# Side-chain swaps in a minibinder against cyanate hydratase

The binder covers a surface of cyanate hydratase made of loops and short stretches of strand, where hydrophobic side chains lie beside lysines and exposed backbone groups.

Target sequence: MISSREEVTKLIVAAKVSKGLKWGQVAETVGMSKEWTTAACLGQMTFDKAQAEAIGKIFGLPDEAVAWLQIVPYKGSLPTAVPTDPLIYRWYEMVNVYGTTIKELIHEEFGDGIMSAIDFSMDIQRQNDPKGDRVNVVLSGKFLPYKSY

Starting design, a helical minibinder of 90 residues: SLAEAKERLRKKMEKIFERFKEYKESGELPEAEYEEIKREVEEVLEEVKEEIGDENIIDFLKELLWVVNIKGAPLDVIEEHFFHAIPKFN

Structure prediction before any mutation:
Amino acid sequence: MISSREEVTKLIVAAKVSKGLKWGQVAETVGMSKEWTTAACLGQMTFDKAQAEAIGKIFGLPDEAVAWLQIVPYKGSLPTAVPTDPLIYRWYEMVNVYGTTIKELIHEEFGDGIMSAIDFSMDIQRQNDPKGDRVNVVLSGKFLPYKSY
Amino acid sequence: SLAEAKERLRKKMEKIFERFKEYKESGELPEAEYEEIKREVEEVLEEVKEEIGDENIIDFLKELLWVVNIKGAPLDVIEEHFFHAIPKFN
């Protein structure tokens, strides 16, 4: 019996390794970006029925697990507030160093508000470079202006 | 009417926000109260979709529910989302 969404994530990760699948291949089967699909497989988004069934098929999951993929999860996959994995920590460090710069530039251009975490996309690509390949990350989120009161 | 629906749902949100602020001031938001606040905001969102349909209101309610559903989200951040969602009903 599967008693948590986290157990399904463990099944997915184990199956991904054993089958040699890449997240981009998985995303093709659900018709969404690899970034969203990976987040959903790791328990941070919710699949609809058709998507959950496709995920179940590609990873060989039992029907019980497919049901869990459709349940809205709590978000937040990291065990600590400050991440300790070096790659993930770099993102935390960028917010610490550049967060005020991001705020100043966005508010100067758009006015007071926030960038949506919902009407949002992320695109992660390799940038080929003869001196060493680079990681490109493009974030796009709808600007949500605050209302004066 | 649309104006009546907006006022009714704004007042529902104001009551939820006042209760949230009481918990925040006490320094605790127990899991049961947290889930109740989430459920009530979800109900308001569904009523907005059915009775109002205003995309701006829907956007801000979705952002609030998003942050309420993040483990360890600071209560000050959740408060800011409430503070900015409620005026959208005006």

All structures and outcomes here are computed predictions, with no binding measured. Each step applies one or more swaps to the incumbent, the best design so far, and is judged against it.

## 1. V68M

Binder Val68, in helix 3, has no stable contact with the target. According to the model, V68M likely enhances binding, and the swap is kept. Methionine grazes target Tyr74, so its longer reach may help, although so light a contact is a thin explanation.

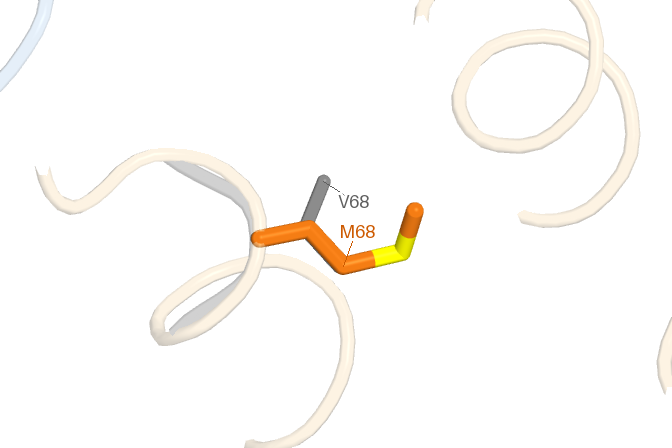
V68M, with no target residue near enough to draw; close-ups show the old side chain in gray, the new in orange and target residues in blue. Each close-up shows one of several predicted models, with close polar atoms joined by dashes; a bond that most other predictions lack is treated as absent in the text.

## 2. E55L/D59R/E63D

In binder helix 3, Glu55 grazes target Lys142, while Asp59 forms a salt bridge with it and contacts target Leu144. Binder Glu63 lies against target Ser116, Ile118 and Leu144, hydrogen-bonding to Ser116 and the Ala117 backbone. The predicted annotation is strongly affinity-reducing. No reliable pose emerges. Arginine may repel Lys142 and aspartate may fall short of its partners, but this step cannot separate the effects.

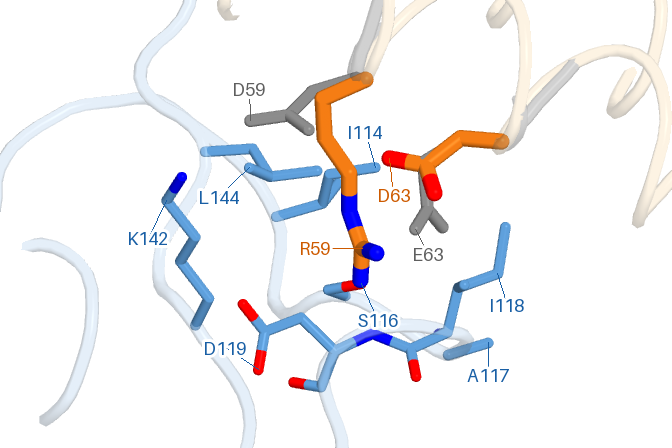
E63D/D59R overlaid on the incumbent's pose, with target Ser116, Ala117, Ile118, Lys142 and Leu144.

## 3. W66F

Trp66, in binder helix 3, rests against target Met45, Lys75, Ala117 and Ile118. The W66F variant is predicted to bind less tightly than the incumbent. Phenylalanine retains only Ala117 and Ile118, which suggests that the larger indole is needed to span these separate loops.

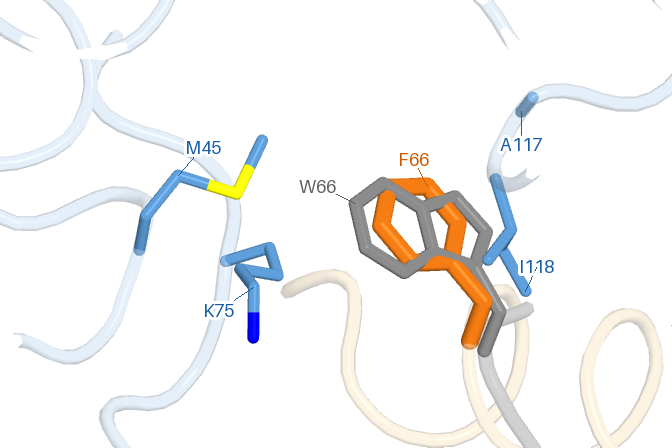
W66F beside target Met45, Lys75, Ala117 and Ile118.

## 4. F60D

Phe60, in binder helix 3, covers target Leu144, Pro145 and Tyr146. The modelled effect of F60D on binding is detrimental. Aspartate makes no lasting contact, and binder Phe83 loses target Tyr149. A small charged group probably suits this nonpolar patch poorly.

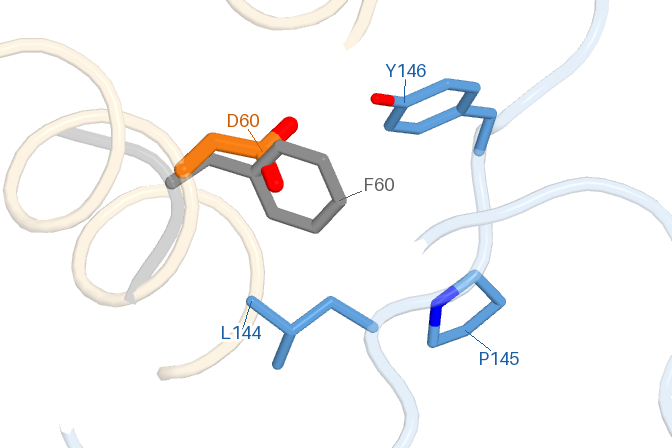
F60D beside target Leu144, Pro145 and Tyr146.

## 5. E55R/K71E/F83L

Binder Glu55 brushes target Lys142, and Phe83 in helix 4 meets target Tyr149. Lys71, in a binder loop, touches target Tyr74 and shares a backbone hydrogen bond with target Lys75. Together the swaps are expected to make the design bind far worse. The model cannot place the binder with confidence, leaving the responsible swap unidentified.

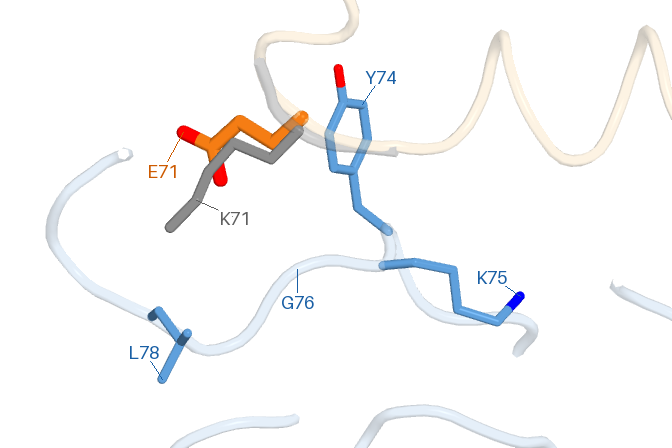
K71E overlaid on the incumbent's pose, with target Tyr74, Lys75, Gly76 and Leu78.

## 6. E31L/E55D/P87G

Glu31, in binder helix 2, has no persistent target contact. Binder Glu55 and Pro87, the latter in helix 4, only skim target Lys142 and Lys147, respectively. The model indicates that the combination likely enhances binding, and all three swaps carry forward. Leu31 grazes target Tyr74, while Asp55 and Gly87 hold no stable contact. These peripheral changes neither explain the gain nor single out one swap.

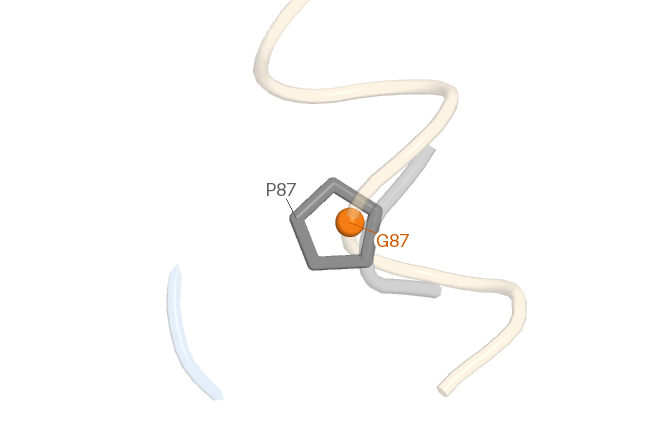
P87G, with no target residue near enough to draw.

## 7. F60I/K62L/N69W

In binder helix 3, Phe60 covers target Leu144, Pro145 and Tyr146, and Lys62 brushes target Ile118. Binder Asn69 lies against target Tyr74 and hydrogen-bonds to the backbone of target Pro73 and Lys75. The computed annotation is strongly affinity-reducing. No dependable pose results. Tryptophan may crowd the target loop, but the other swaps could contribute.

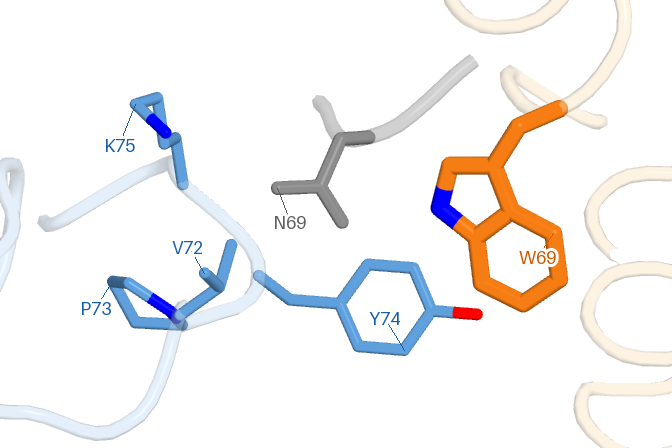
N69W overlaid on the incumbent's pose, with target Val72, Pro73, Tyr74 and Lys75.

## 8. E63D

Binder Glu63 hydrogen-bonds to target Ser116 and the Ala117 backbone while touching Ile118 and Leu144. The E63D complex is predicted to hold together far less tightly than the incumbent's. Aspartate keeps only the Leu144 contact. Its charge is the same but it is one methylene shorter, so reach appears to matter.

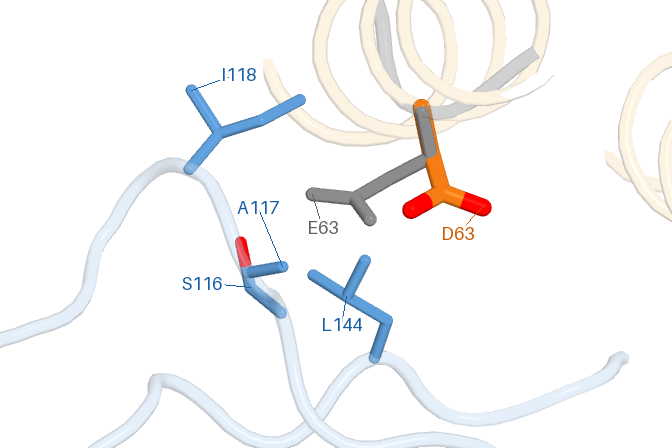
E63D beside target Ser116, Ala117, Ile118 and Leu144.

## 9. K88W

Lys88, in binder helix 4, hydrogen-bonds to the backbone of target Pro145 and leans on Tyr146. The predicted effect of K88W on binding is favorable, and the variant becomes the incumbent. Tryptophan preserves the bond and covers target Pro145, Tyr146 and Lys147. Binder Phe60 also gains target Ile114, and binder Asn90 gains a backbone hydrogen bond to Lys147. The indole probably helps by combining a hydrogen-bond donor with a broad packing face.

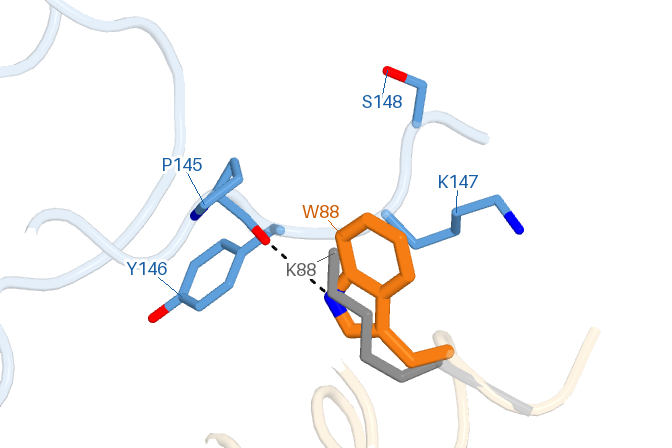
K88W beside target Pro145, Tyr146, Lys147 and Ser148.

## 10. N69I

Binder Asn69 hydrogen-bonds to the backbone of target Pro73, contacts Tyr74 and pairs main chains with Lys75. N69I is expected to make the design bind far worse. The binder's placement becomes uncertain. Isoleucine's branched side chain cannot hydrogen-bond, which plausibly loosens the hold on this loop.

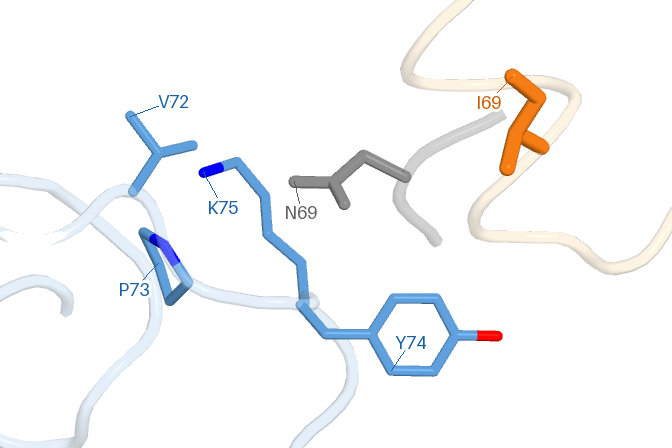
N69I overlaid on the incumbent's pose, with target Val72, Pro73, Tyr74 and Lys75.

## 11. W66L/I70F/W88I

Binder Trp66 spans target Met45, Lys75, Ala117 and Ile118, and Ile70 in the binder loop also meets Lys75. Binder Trp88 covers target Pro145 through Lys147. By the model's account, these swaps likely diminish binding greatly. No trustworthy pose remains. Losing both indoles is a plausible cause, though no swap is isolated.

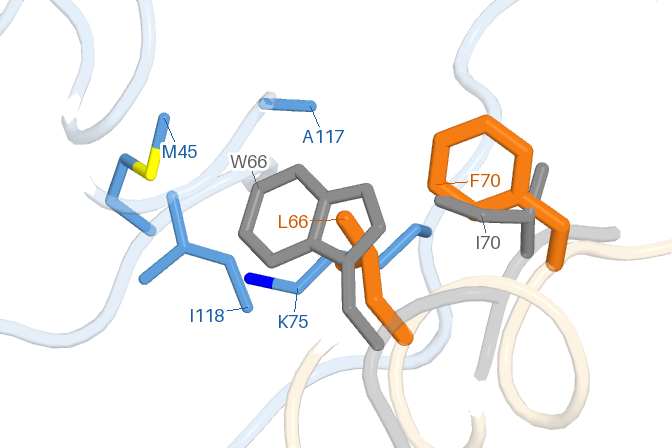
W66L/I70F with target Met45, Lys75, Ala117 and Ile118.

## 12. F60V

Binder Phe60 now touches target Ile114, Leu144, Pro145 and Tyr146. The prediction marks F60V as strongly affinity-reducing. Valine holds no stable contact, and binder Asp59 and Trp88 lose their packing against target Leu144 and Tyr146, respectively. Binder His84 picks up target Ile114, Leu144 and a hydrogen bond to the Pro145 backbone, apparently without compensating. Like aspartate, valine seems too small for this patch.

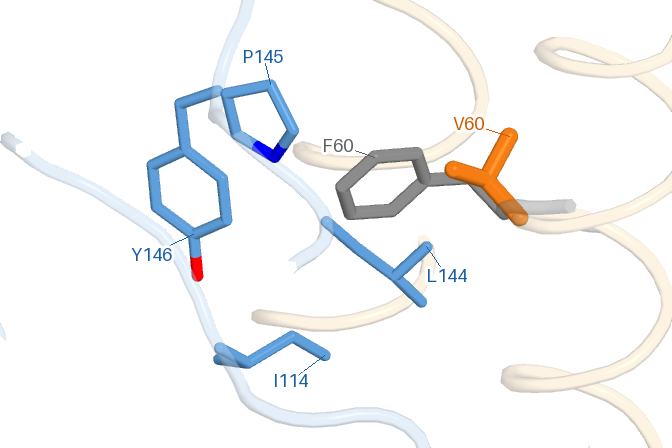
F60V beside target Ile114, Leu144, Pro145 and Tyr146.

## 13. E63H

Binder Glu63 bonds to both target Ser116 and the Ala117 backbone. In the model, the E63H variant binds less tightly than the incumbent. Histidine keeps the Ser116 bond and the surrounding packing but misses the backbone bond, and binder Trp66 loses contact with Ala117. The imidazole seems only a partial substitute for the carboxylate.

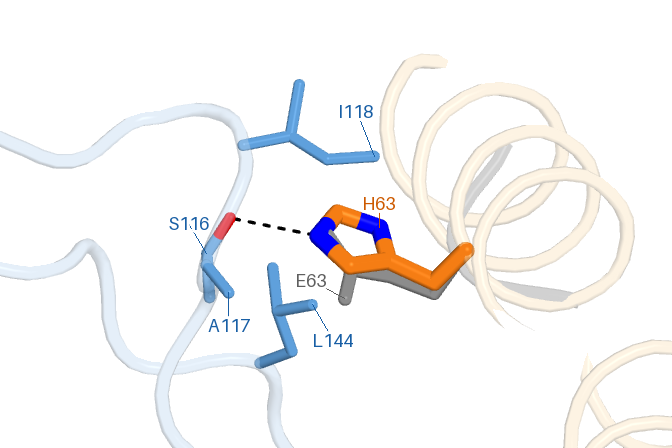
E63H beside target Ser116, Ala117, Ile118 and Leu144.

## 14. K71I

Binder Lys71 lies along target Tyr74 and Lys75, pairing its backbone with the latter. The computed effect of K71I on binding is severely detrimental. The model settles on no reliable pose. Branching close to the main chain may disfavor the loop shape that backbone pairing requires, although the lost charge could also matter.

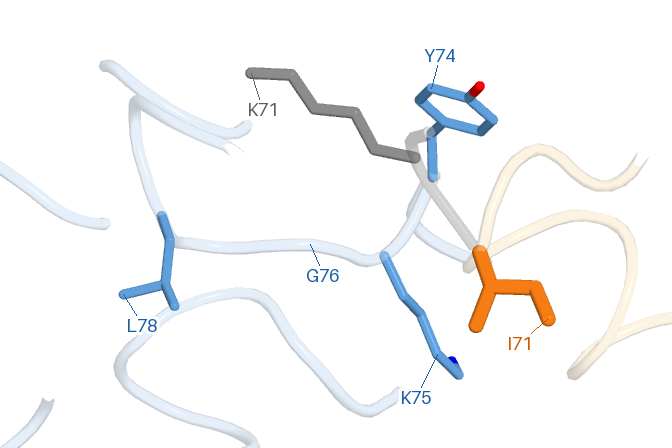
K71I overlaid on the incumbent's pose, with target Tyr74, Lys75, Gly76 and Leu78.

## 15. E63S

Binder Glu63 reaches past target Ile118 and Leu144 to bond with Ser116 and Ala117. E63S is predicted to make the design bind worse. Serine merely brushes target Ile114, Ile118 and Leu144, and binder Trp66 again loses Ala117. Serine is probably too short for the hydrogen bonds, but the contacts do not explain why it costs less than aspartate.

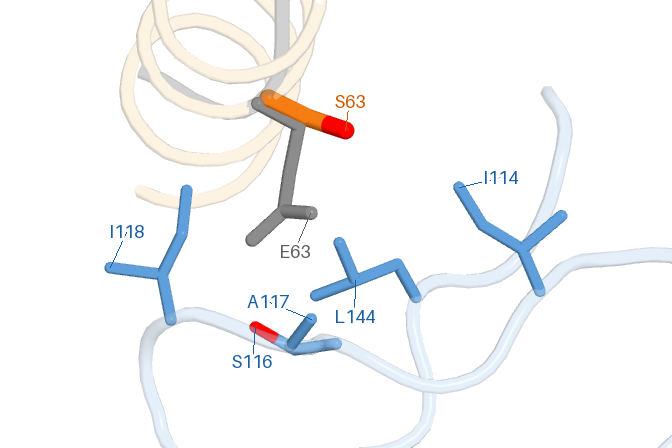
E63S beside target Ile114, Ser116, Ala117, Ile118 and Leu144.

## 16. W66I/K71F/H84W

Binder Trp66 bridges target Met45, Lys75, Ala117 and Ile118, and binder Lys71 engages target Tyr74 and Lys75. His84, in binder helix 4, rests on target Tyr146. The model suggests that the set likely diminishes binding sharply. The pose is unresolved, so no single cause can be assigned, although earlier single swaps show binder positions 66 and 71 to be sensitive.

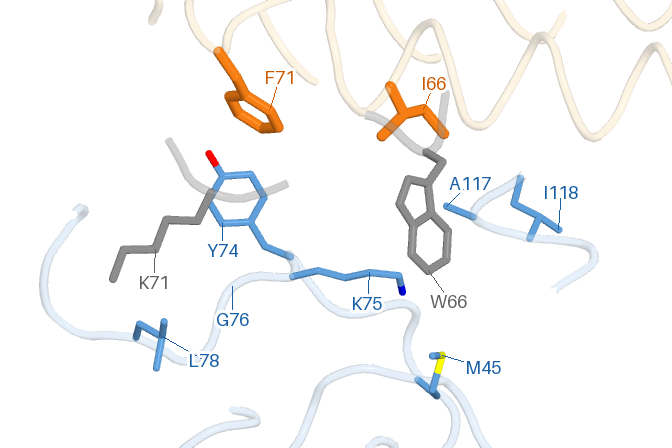
K71F/W66I overlaid on the incumbent's pose, with target Met45, Tyr74, Lys75, Ala117 and Ile118.

## 17. E63Y

Binder Glu63 offers its carboxylate to target Ser116 and the Ala117 backbone. The modelled annotation for E63Y is strongly affinity-reducing. Tyrosine lies against target Ile114 and Ile118 without either hydrogen bond, while binder Phe60 loses Ile114 and binder Trp66 loses Ala117. The bulky ring probably disturbs its neighbors as well.

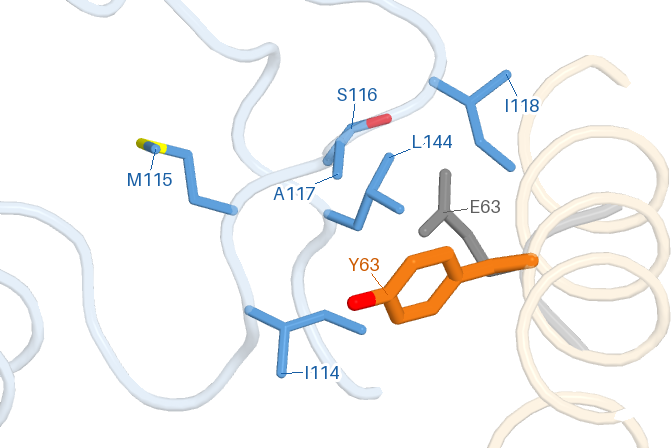
E63Y beside target Ile114, Ser116, Ala117, Ile118 and Leu144.

## 18. H84I

Binder His84 sits against target Tyr146. The H84I variant is predicted to bind far less tightly than the incumbent. Isoleucine still touches Tyr146, so the contacts do not account for the loss. Histidine's flat shape or polarity may matter.

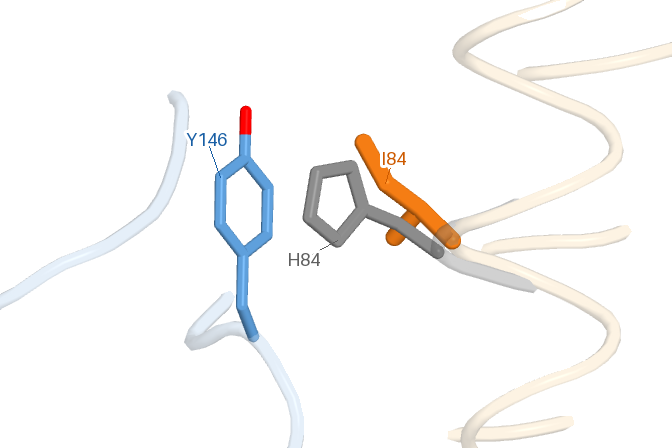
H84I beside target Tyr146.

## 19. W88L

Binder Trp88 covers target Pro145, Tyr146 and Lys147 and hydrogen-bonds to the Pro145 backbone. W88L is expected to make the design bind far worse. Only the Lys147 contact survives. Unlike lysine and tryptophan, leucine has no side-chain donor and little reach, which suggests that hydrophobicity alone is insufficient here.

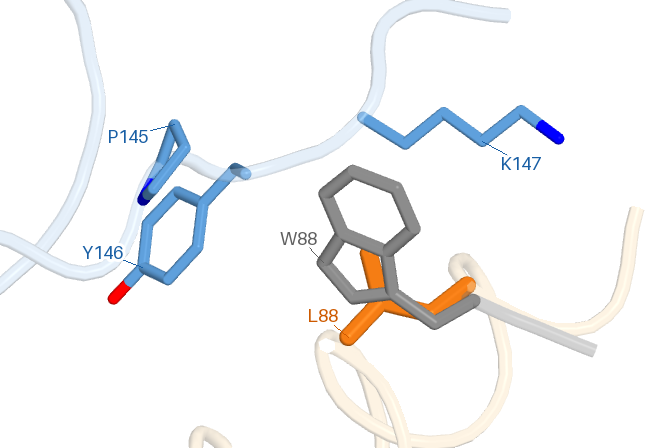
W88L beside target Pro145, Tyr146 and Lys147.

## The final design and what the target favors

The best design is the incumbent from step 9, carrying E31L/E55D/V68M/P87G/K88W. It ranks far above the start, and its interface is confidently predicted.

Final sequence: SLAEAKERLRKKMEKIFERFKEYKESGELPLAEYEEIKREVEEVLEEVKEEIGDDNIIDFLKELLWVMNIKGAPLDVIEEHFFHAIGWFN

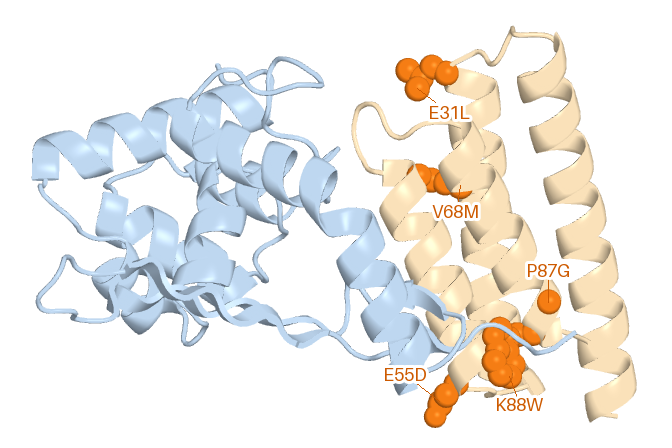
The final complex, with the target in pale blue, the binder in pale orange and side chains that differ from the start as orange spheres.

The predictions favor large aromatic side chains at three binder positions: Phe60 on the hydrophobic patch around target Leu144, Trp66 across target Met45, Lys75, Ala117 and Ile118, and Trp88 along target Pro145 through Lys147, where it also bonds to the backbone.

They also favor precisely placed polar groups. Binder Glu63 reaches target Ser116 and Ala117 better than any replacement tried, binder Asn69 and Lys71 hold the backbone of the target's Pro73 to Lys75 loop, and binder His84 is preferred to isoleucine beside target Tyr146. Binder Asp59 keeps its salt bridge to target Lys142, though it is never varied alone.

The models disfavor shrinking the aromatic anchors, shortening or enlarging binder Glu63, and placing isoleucine at binder positions 69, 71 or 84. The peripheral binder positions 31, 55, 68 and 87 appear to leave more room for change.